Client: This site on an ester cyclase sets a cluster of glutamates beside exposed nonpolar side chains. How does a binder cover the greasy surface while accommodating the charges next to it?

The target is: MNTTAPALTSAAWVEEFFRHVDAHDFEWVEAALTPDCVIDASGFKETGAEVVVLWMAGFFAAFPDLRHRPYRVISGTDEVAALVQVTGTHTEDLGFPDGAFLPPTGASMDVELAEFWRFEGDRVAEYKVIYDQAGFLAQLGVGV

The starting 71-residue minibinder is: MSKKEKYRIAKRLLKKYENGESEEIETEKHIYKVEKDSIIIYNKITGEIQIIKNPPPPAILVILYNVLSKE

Co-folded model of the target and the binder:
Amino acid sequence: MNTTAPALTSAAWVEEFFRHVDAHDFEWVEAALTPDCVIDASGFKETGAEVVVLWMAGFFAAFPDLRHRPYRVISGTDEVAALVQVTGTHTEDLGFPDGAFLPPTGASMDVELAEFWRFEGDRVAEYKVIYDQAGFLAQLGVGV
Amino acid sequence: MSKKEKYRIAKRLLKKYENGESEEIETEKHIYKVEKDSIIIYNKITGEIQIIKNPPPPAILVILYNVLSKE
Repeated sequence: MNTTAPALTSAAWVEEFFRHVDAHDFEWVEAALTPDCVIDASGFKETGAEVVVLWMAGFFAAFPDLRHRPYRVISGTDEVAALVQVTGTHTEDLGFPDGAFLPPTGASMDVELAEFWRFEGDRVAEYKVIYDQAGFLAQLGVGV
Repeated sequence: MSKKEKYRIAKRLLKKYENGESEEIETEKHIYKVEKDSIIIYNKITGEIQIIKNPPPPAILVILYNVLSKE
């Protein structure tokens, strides 16, 4: 058997995705998405691969050491889902969709996400992220 | 400019910066200069100068896209 690449809806694919994301390889990330990819990140709802990249870049701008650790990957026919542990240190401005921002707090965050990828062909057409926003902000000293 | 064109320009300038190359792009409201260790944004309307030194690539991409969105 000479199959060497992981299936697109697999734990190996999820690990590859976050390896590129954490390396800030946004060209690879953009190419992994359909041009009209839909993102839904706990109420941030937009369309476009470039918007997904800009959304990710915003978090890495605020948390330059941000790292993803996926686990408990569940595979479907055209979908994959994962629990993801995310860590980082808040050292730069964190922007929000309404134009507000949170100045650096110096706080460390350790947040669990649920993430879902739905594929059309070999590209992600729908990217969904769910996380506890109140808990995230509390770790940064907001709402405490 | 459309959102996609603004994004392409921001990516072009970031890539030039990452490669240590120089470039200057002039728009109606701004002049963007890529230098070896910095990106310089001059607002032709207000005279303000923003200098971005040695920030990580994600910050550069976001900052450039945001300024281009105000053109």

Consultant: Each mutant can be judged against the template, meaning the best design so far. The structures, and whether binding goes up or down, are computed predictions that no measurement has checked.

Client: In the binder's first helix, Y7 hydrogen-bonds to target E30 and lies against E30, E50, V53 and L54. What does Y7E do?

Consultant: It ranks far lower, with no reliable binding arrangement. Glutamate probably gives up the ring's packing while bringing negative charge toward the target's carboxylates.

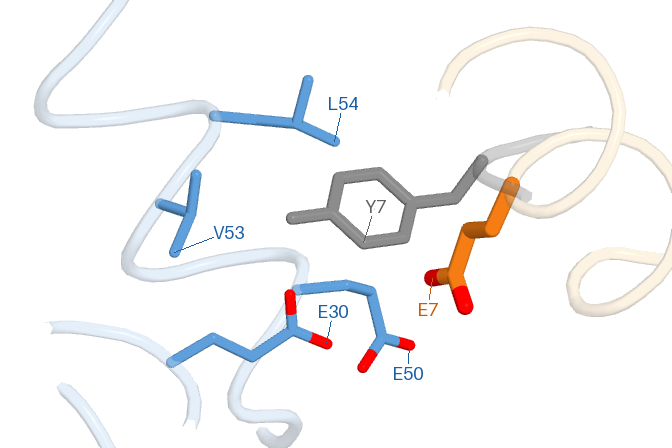
Y7E beside target E30, E50, V53 and L54, with the old side chain gray, the new one orange and target residues blue. In every panel, a dashed line is a polar contact in that particular model; only those that persist from model to model count as bonds in the text.

Client: P58, in the binder's second helix, nestles among target H24, F26, A57, F60 and A61. How about P58N?

Consultant: Predicted affinity falls sharply, and the binder's placement becomes uncertain. A polar amide seems a poor substitute for proline's compact ring on this largely nonpolar patch.

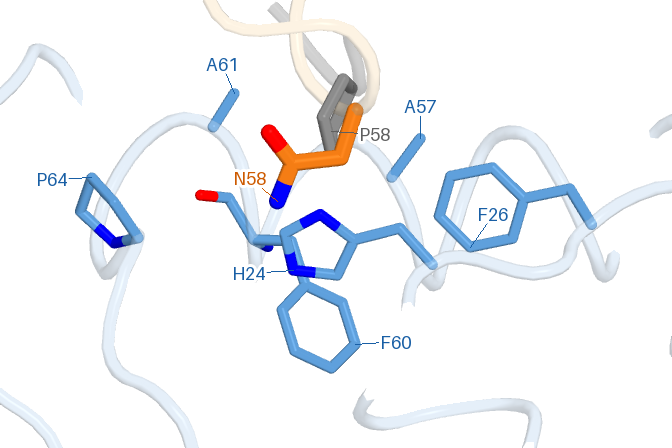
P58N among target H24, F26, A57, F60 and A61.

Client: And Y7P, replacing the tyrosine that spans target E30, E50, V53 and L54?

Consultant: The calculation strongly disfavors it and yields no trustworthy complex. Proline lacks tyrosine's reach and may also distort the helix.

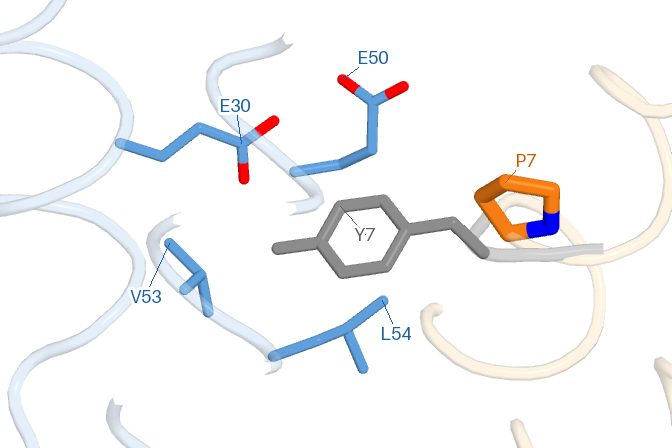
Y7P facing target E30, E50, V53 and L54.

Client: K11, in the binder's first helix, forms a salt bridge with target E30. What happens with K11E?

Consultant: It ranks far worse, and its contacts cannot be assigned. Reversing the charge presumably turns attraction into repulsion.

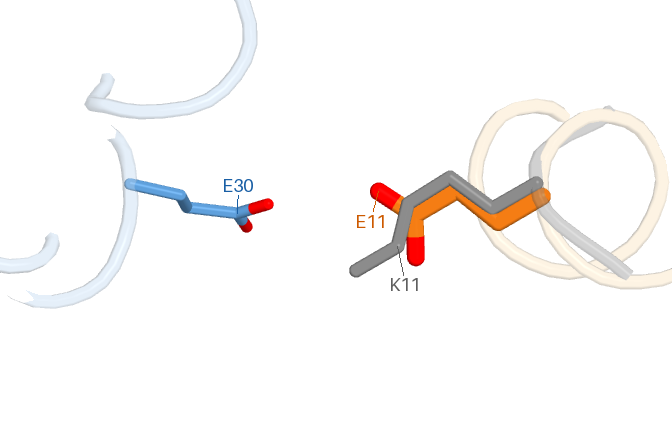
K11E opposite target E30.

Client: Y65, in the binder's second helix, rests on target L54. What of Y65A?

Consultant: Predicted affinity falls steeply, leaving no clear binding mode. A methyl group is probably too short to cover that leucine.

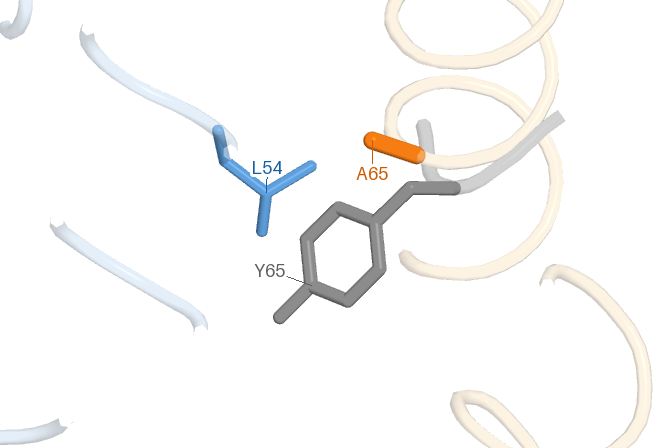
Y65A next to target L54.

Client: Does P58K change things where the proline meets target H24, F26, A57, F60 and A61?

Consultant: It ranks much lower and cannot be placed reliably. Burying a long, charged side chain here is likely costly.

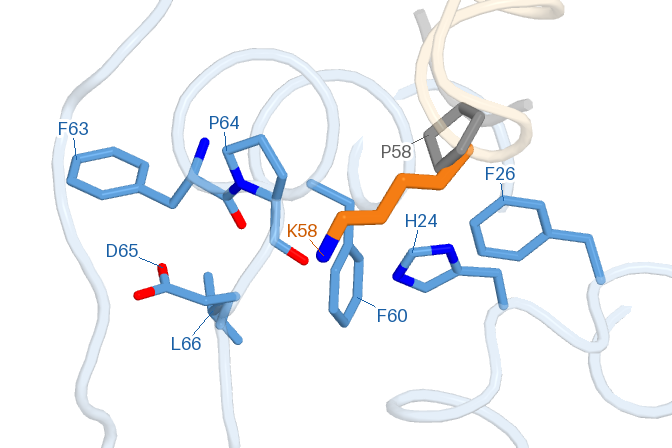
P58K near target H24, F26, F60 and P64.

Client: L61, in the binder's second helix, only grazes target F26, V53, L54 and A57. How does L61P fare?

Consultant: It is heavily disfavored by the calculation, with no dependable fit. Such light contacts hardly explain that, though proline may disrupt the helix that carries binder V62 and Y65.

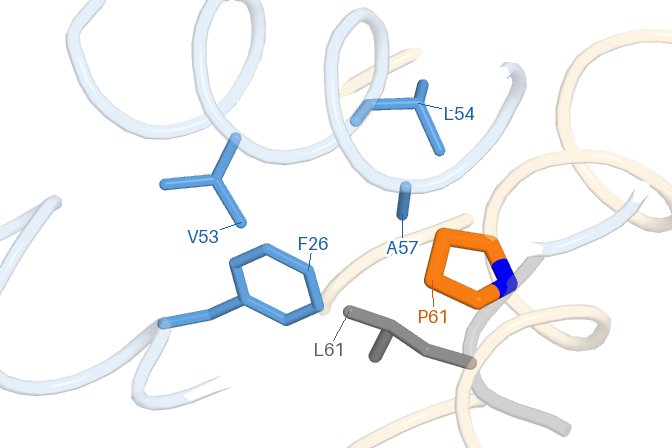
L61P alongside target F26, V53, L54 and A57.

Client: And L61R, at that same lightly touching leucine?

Consultant: This mutant ranks far worse, its docking unresolved. Arginine suits helices, so the likelier trouble is bulk and charge over a nonpolar surface.

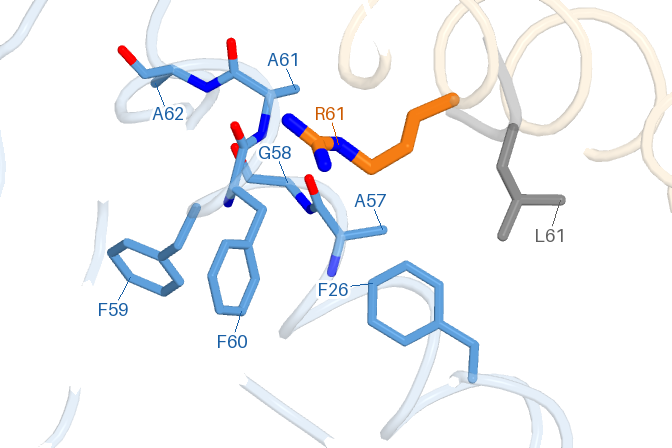
L61R near target F26, A57, G58 and F60.

Client: What if Y7L puts leucine where tyrosine contacts target E30, E50, V53 and L54?

Consultant: There is a large fall in predicted affinity, and no convincing complex. Hydrophobicity alone appears insufficient; the ring, its hydroxyl or both may matter.

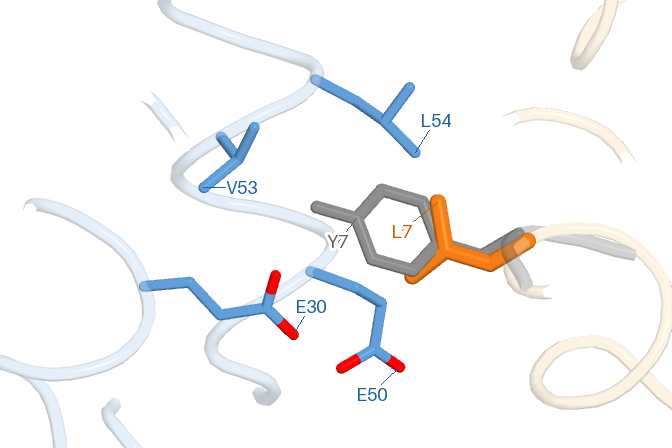
Y7L beside target E30, E50, V53 and L54.

Client: K3, early in the binder's first helix, makes no lasting target contact. What about K3R?

Consultant: It ranks higher and becomes the template. R3 forms salt bridges with target E46 and E50, hydrogen-bonds to the T47 backbone and touches V51. Its broad guanidinium group can plausibly engage several acceptors more readily than lysine's amine.

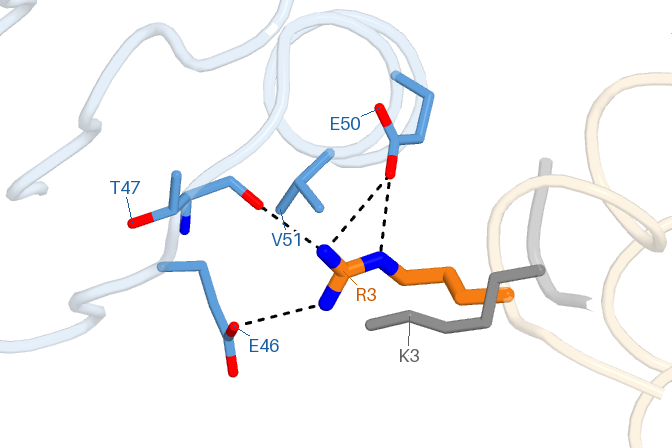
K3R with target E46, T47, E50 and V51.

Client: On this template, binder Y7 still meets target E30, E50, V53 and L54. How does Y7R compare?

Consultant: It ranks far lower, without a settled position on the target. Despite the nearby glutamates, positive charge apparently cannot replace tyrosine's fit over V53 and L54.

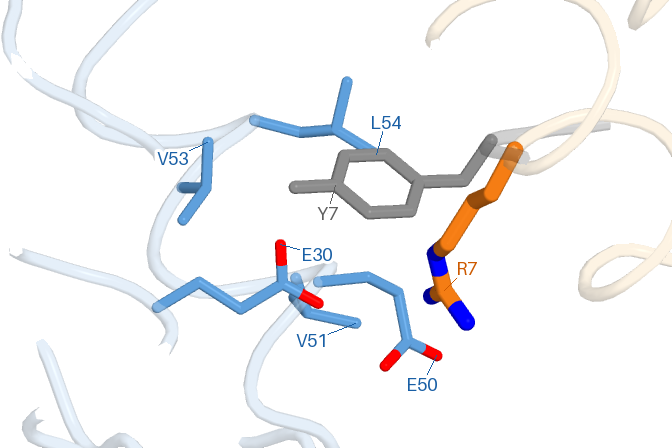
Y7R facing target E30, E50, V53 and L54.

Client: And Y7K, in place of the same ring and its hydrogen bond to target E30?

Consultant: The calculation strongly disfavors it, and the interface is uncertain. A flexible lysine probably cannot reproduce the flat packing surface.

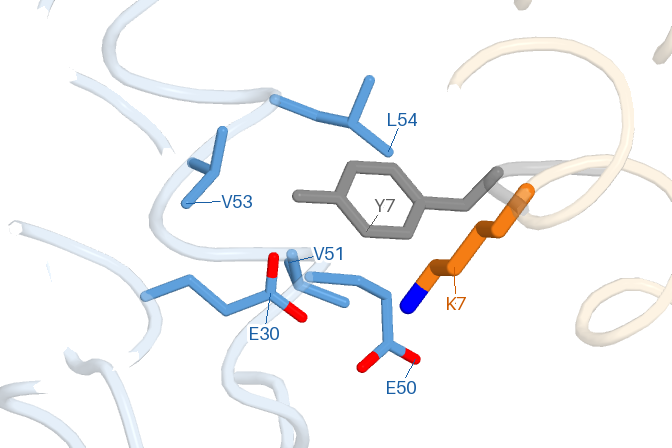
Y7K near target E30, E50, V53 and L54.

Client: Binder R3 now engages target E46, T47, E50 and V51. What follows from R3H?

Consultant: Predicted affinity falls a long way, with no credible arrangement. Histidine is shorter and mostly neutral, so it likely loses the salt bridges. That may not be the whole explanation, since the original lysine has no stable contacts either.

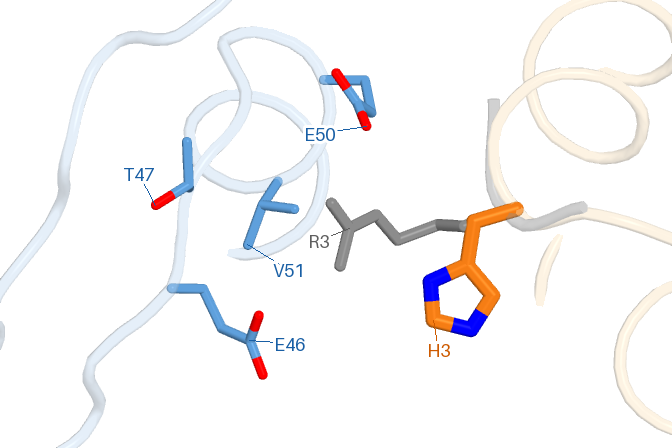
R3H beside target E46, T47, E50 and V51.

Client: The template's P58 sits against target H24, F26, A57 and F60. What does P58W give?

Consultant: It ranks worse, though the complex stays defined. W58 hydrogen-bonds to target H24 and contacts H24, F26, F60, A61 and P64, but loses A57. Proline's snug shape or rigid backbone may be worth more than the wider coverage.

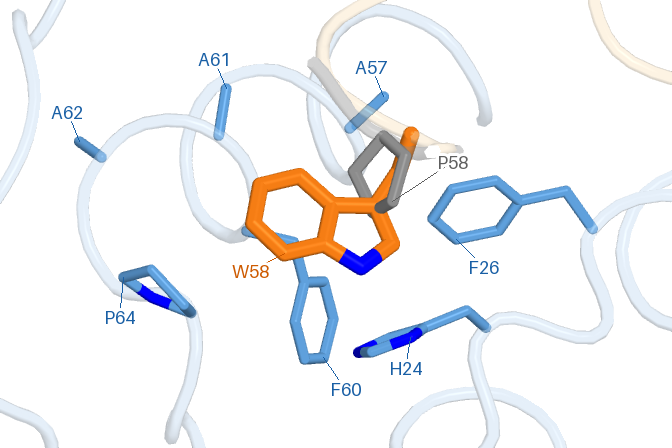
P58W among target H24, F26, A57, F60, A61 and P64.

Client: How about K11R, at the lysine paired with target E30?

Consultant: The calculation favors it, making K3R/K11R the template. R11 keeps the salt bridge and also leans on target F26. Arginine seems suited to a spot where an acid adjoins an aromatic ring.

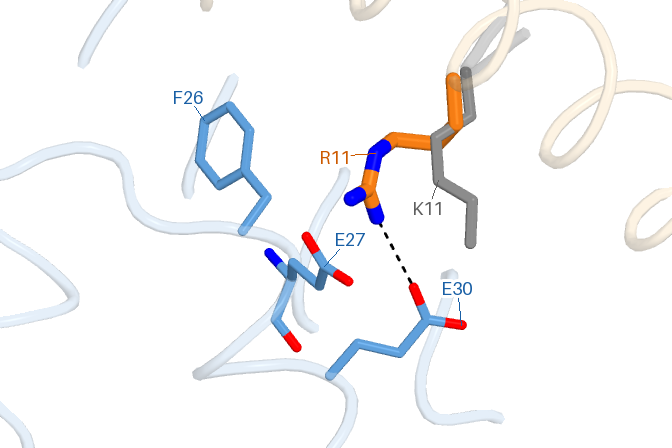
K11R with target F26, E27 and E30.

Client: With both arginines present, what does Y65A do to the design, given that the tyrosine still covers target L54?

Consultant: Again it ranks much lower, with no reliable placement. The added contacts elsewhere apparently cannot compensate for that ring.

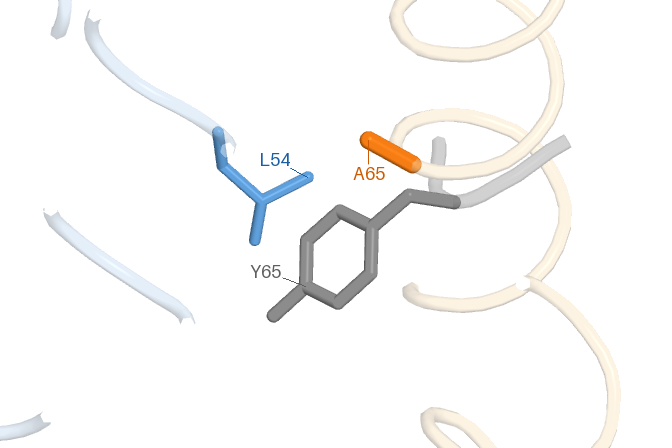
Y65A opposite target L54.

Client: And Y7K in this background, where tyrosine retains its contacts with target E30, E50, V53 and L54?

Consultant: Predicted affinity again falls sharply, and no clear complex emerges. The need for tyrosine seems to persist across templates.

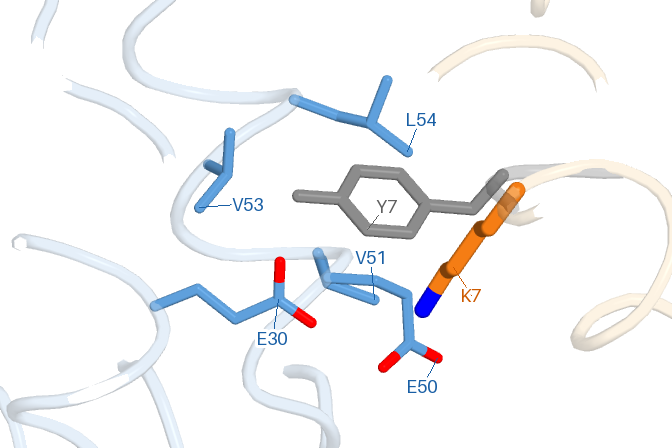
Y7K alongside target E30, E50, V53 and L54.

Client: Binder P56, in the loop before the second helix, has no consistent target partner. What about P56N?

Consultant: It ranks better and is carried forward. N56 hydrogen-bonds to the backbone of target F60 and rests against P64. The amide probably helps by supplying a polar contact that proline's side chain cannot make.

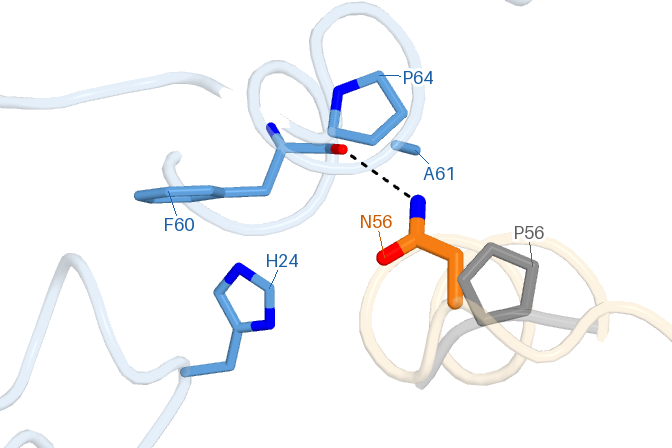
P56N near target H24, F60, A61 and P64.

Client: Which design comes out best overall?

Consultant: K3R/K11R/P56N ranks far higher than the start, with a confidently predicted interface. Its sequence is: MSRKEKYRIARRLLKKYENGESEEIETEKHIYKVEKDSIIIYNKITGEIQIIKNPNPPAILVILYNVLSKE

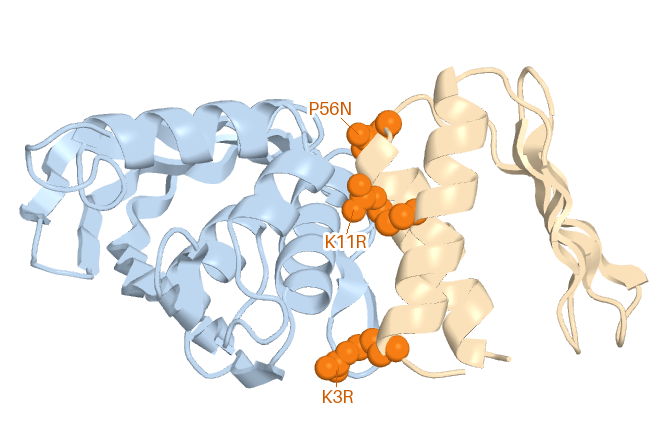
The whole final complex, with the target pale blue, the binder pale orange and the K3R/K11R/P56N side chains as orange spheres.

Client: So what does this target want from a binder?

Consultant: The predictions favor positive side chains along the acidic stretch: binder R3 at target E46 and E50, and binder R11 at target E30 and F26. Binder K4 and K15 also pair with target E50 and E27, respectively, although no mutant tests them. In the binder's loop, they favor asparagine at position 56, within reach of the target backbone.

Over the nonpolar surface, they favor keeping the binder's tyrosines at 7 and 65, compact proline at 58 and leucine at 61, with A59 and V62 adding contacts. They argue against charge at binder positions 7, 58 or 61, proline at 7 or 61, leucine at 7, and asparagine or tryptophan at 58. Histidine at 3, an acid at 11 and alanine at 65 are also disfavored. Every predicted gain here leaves that central packing in place and adds contacts around it.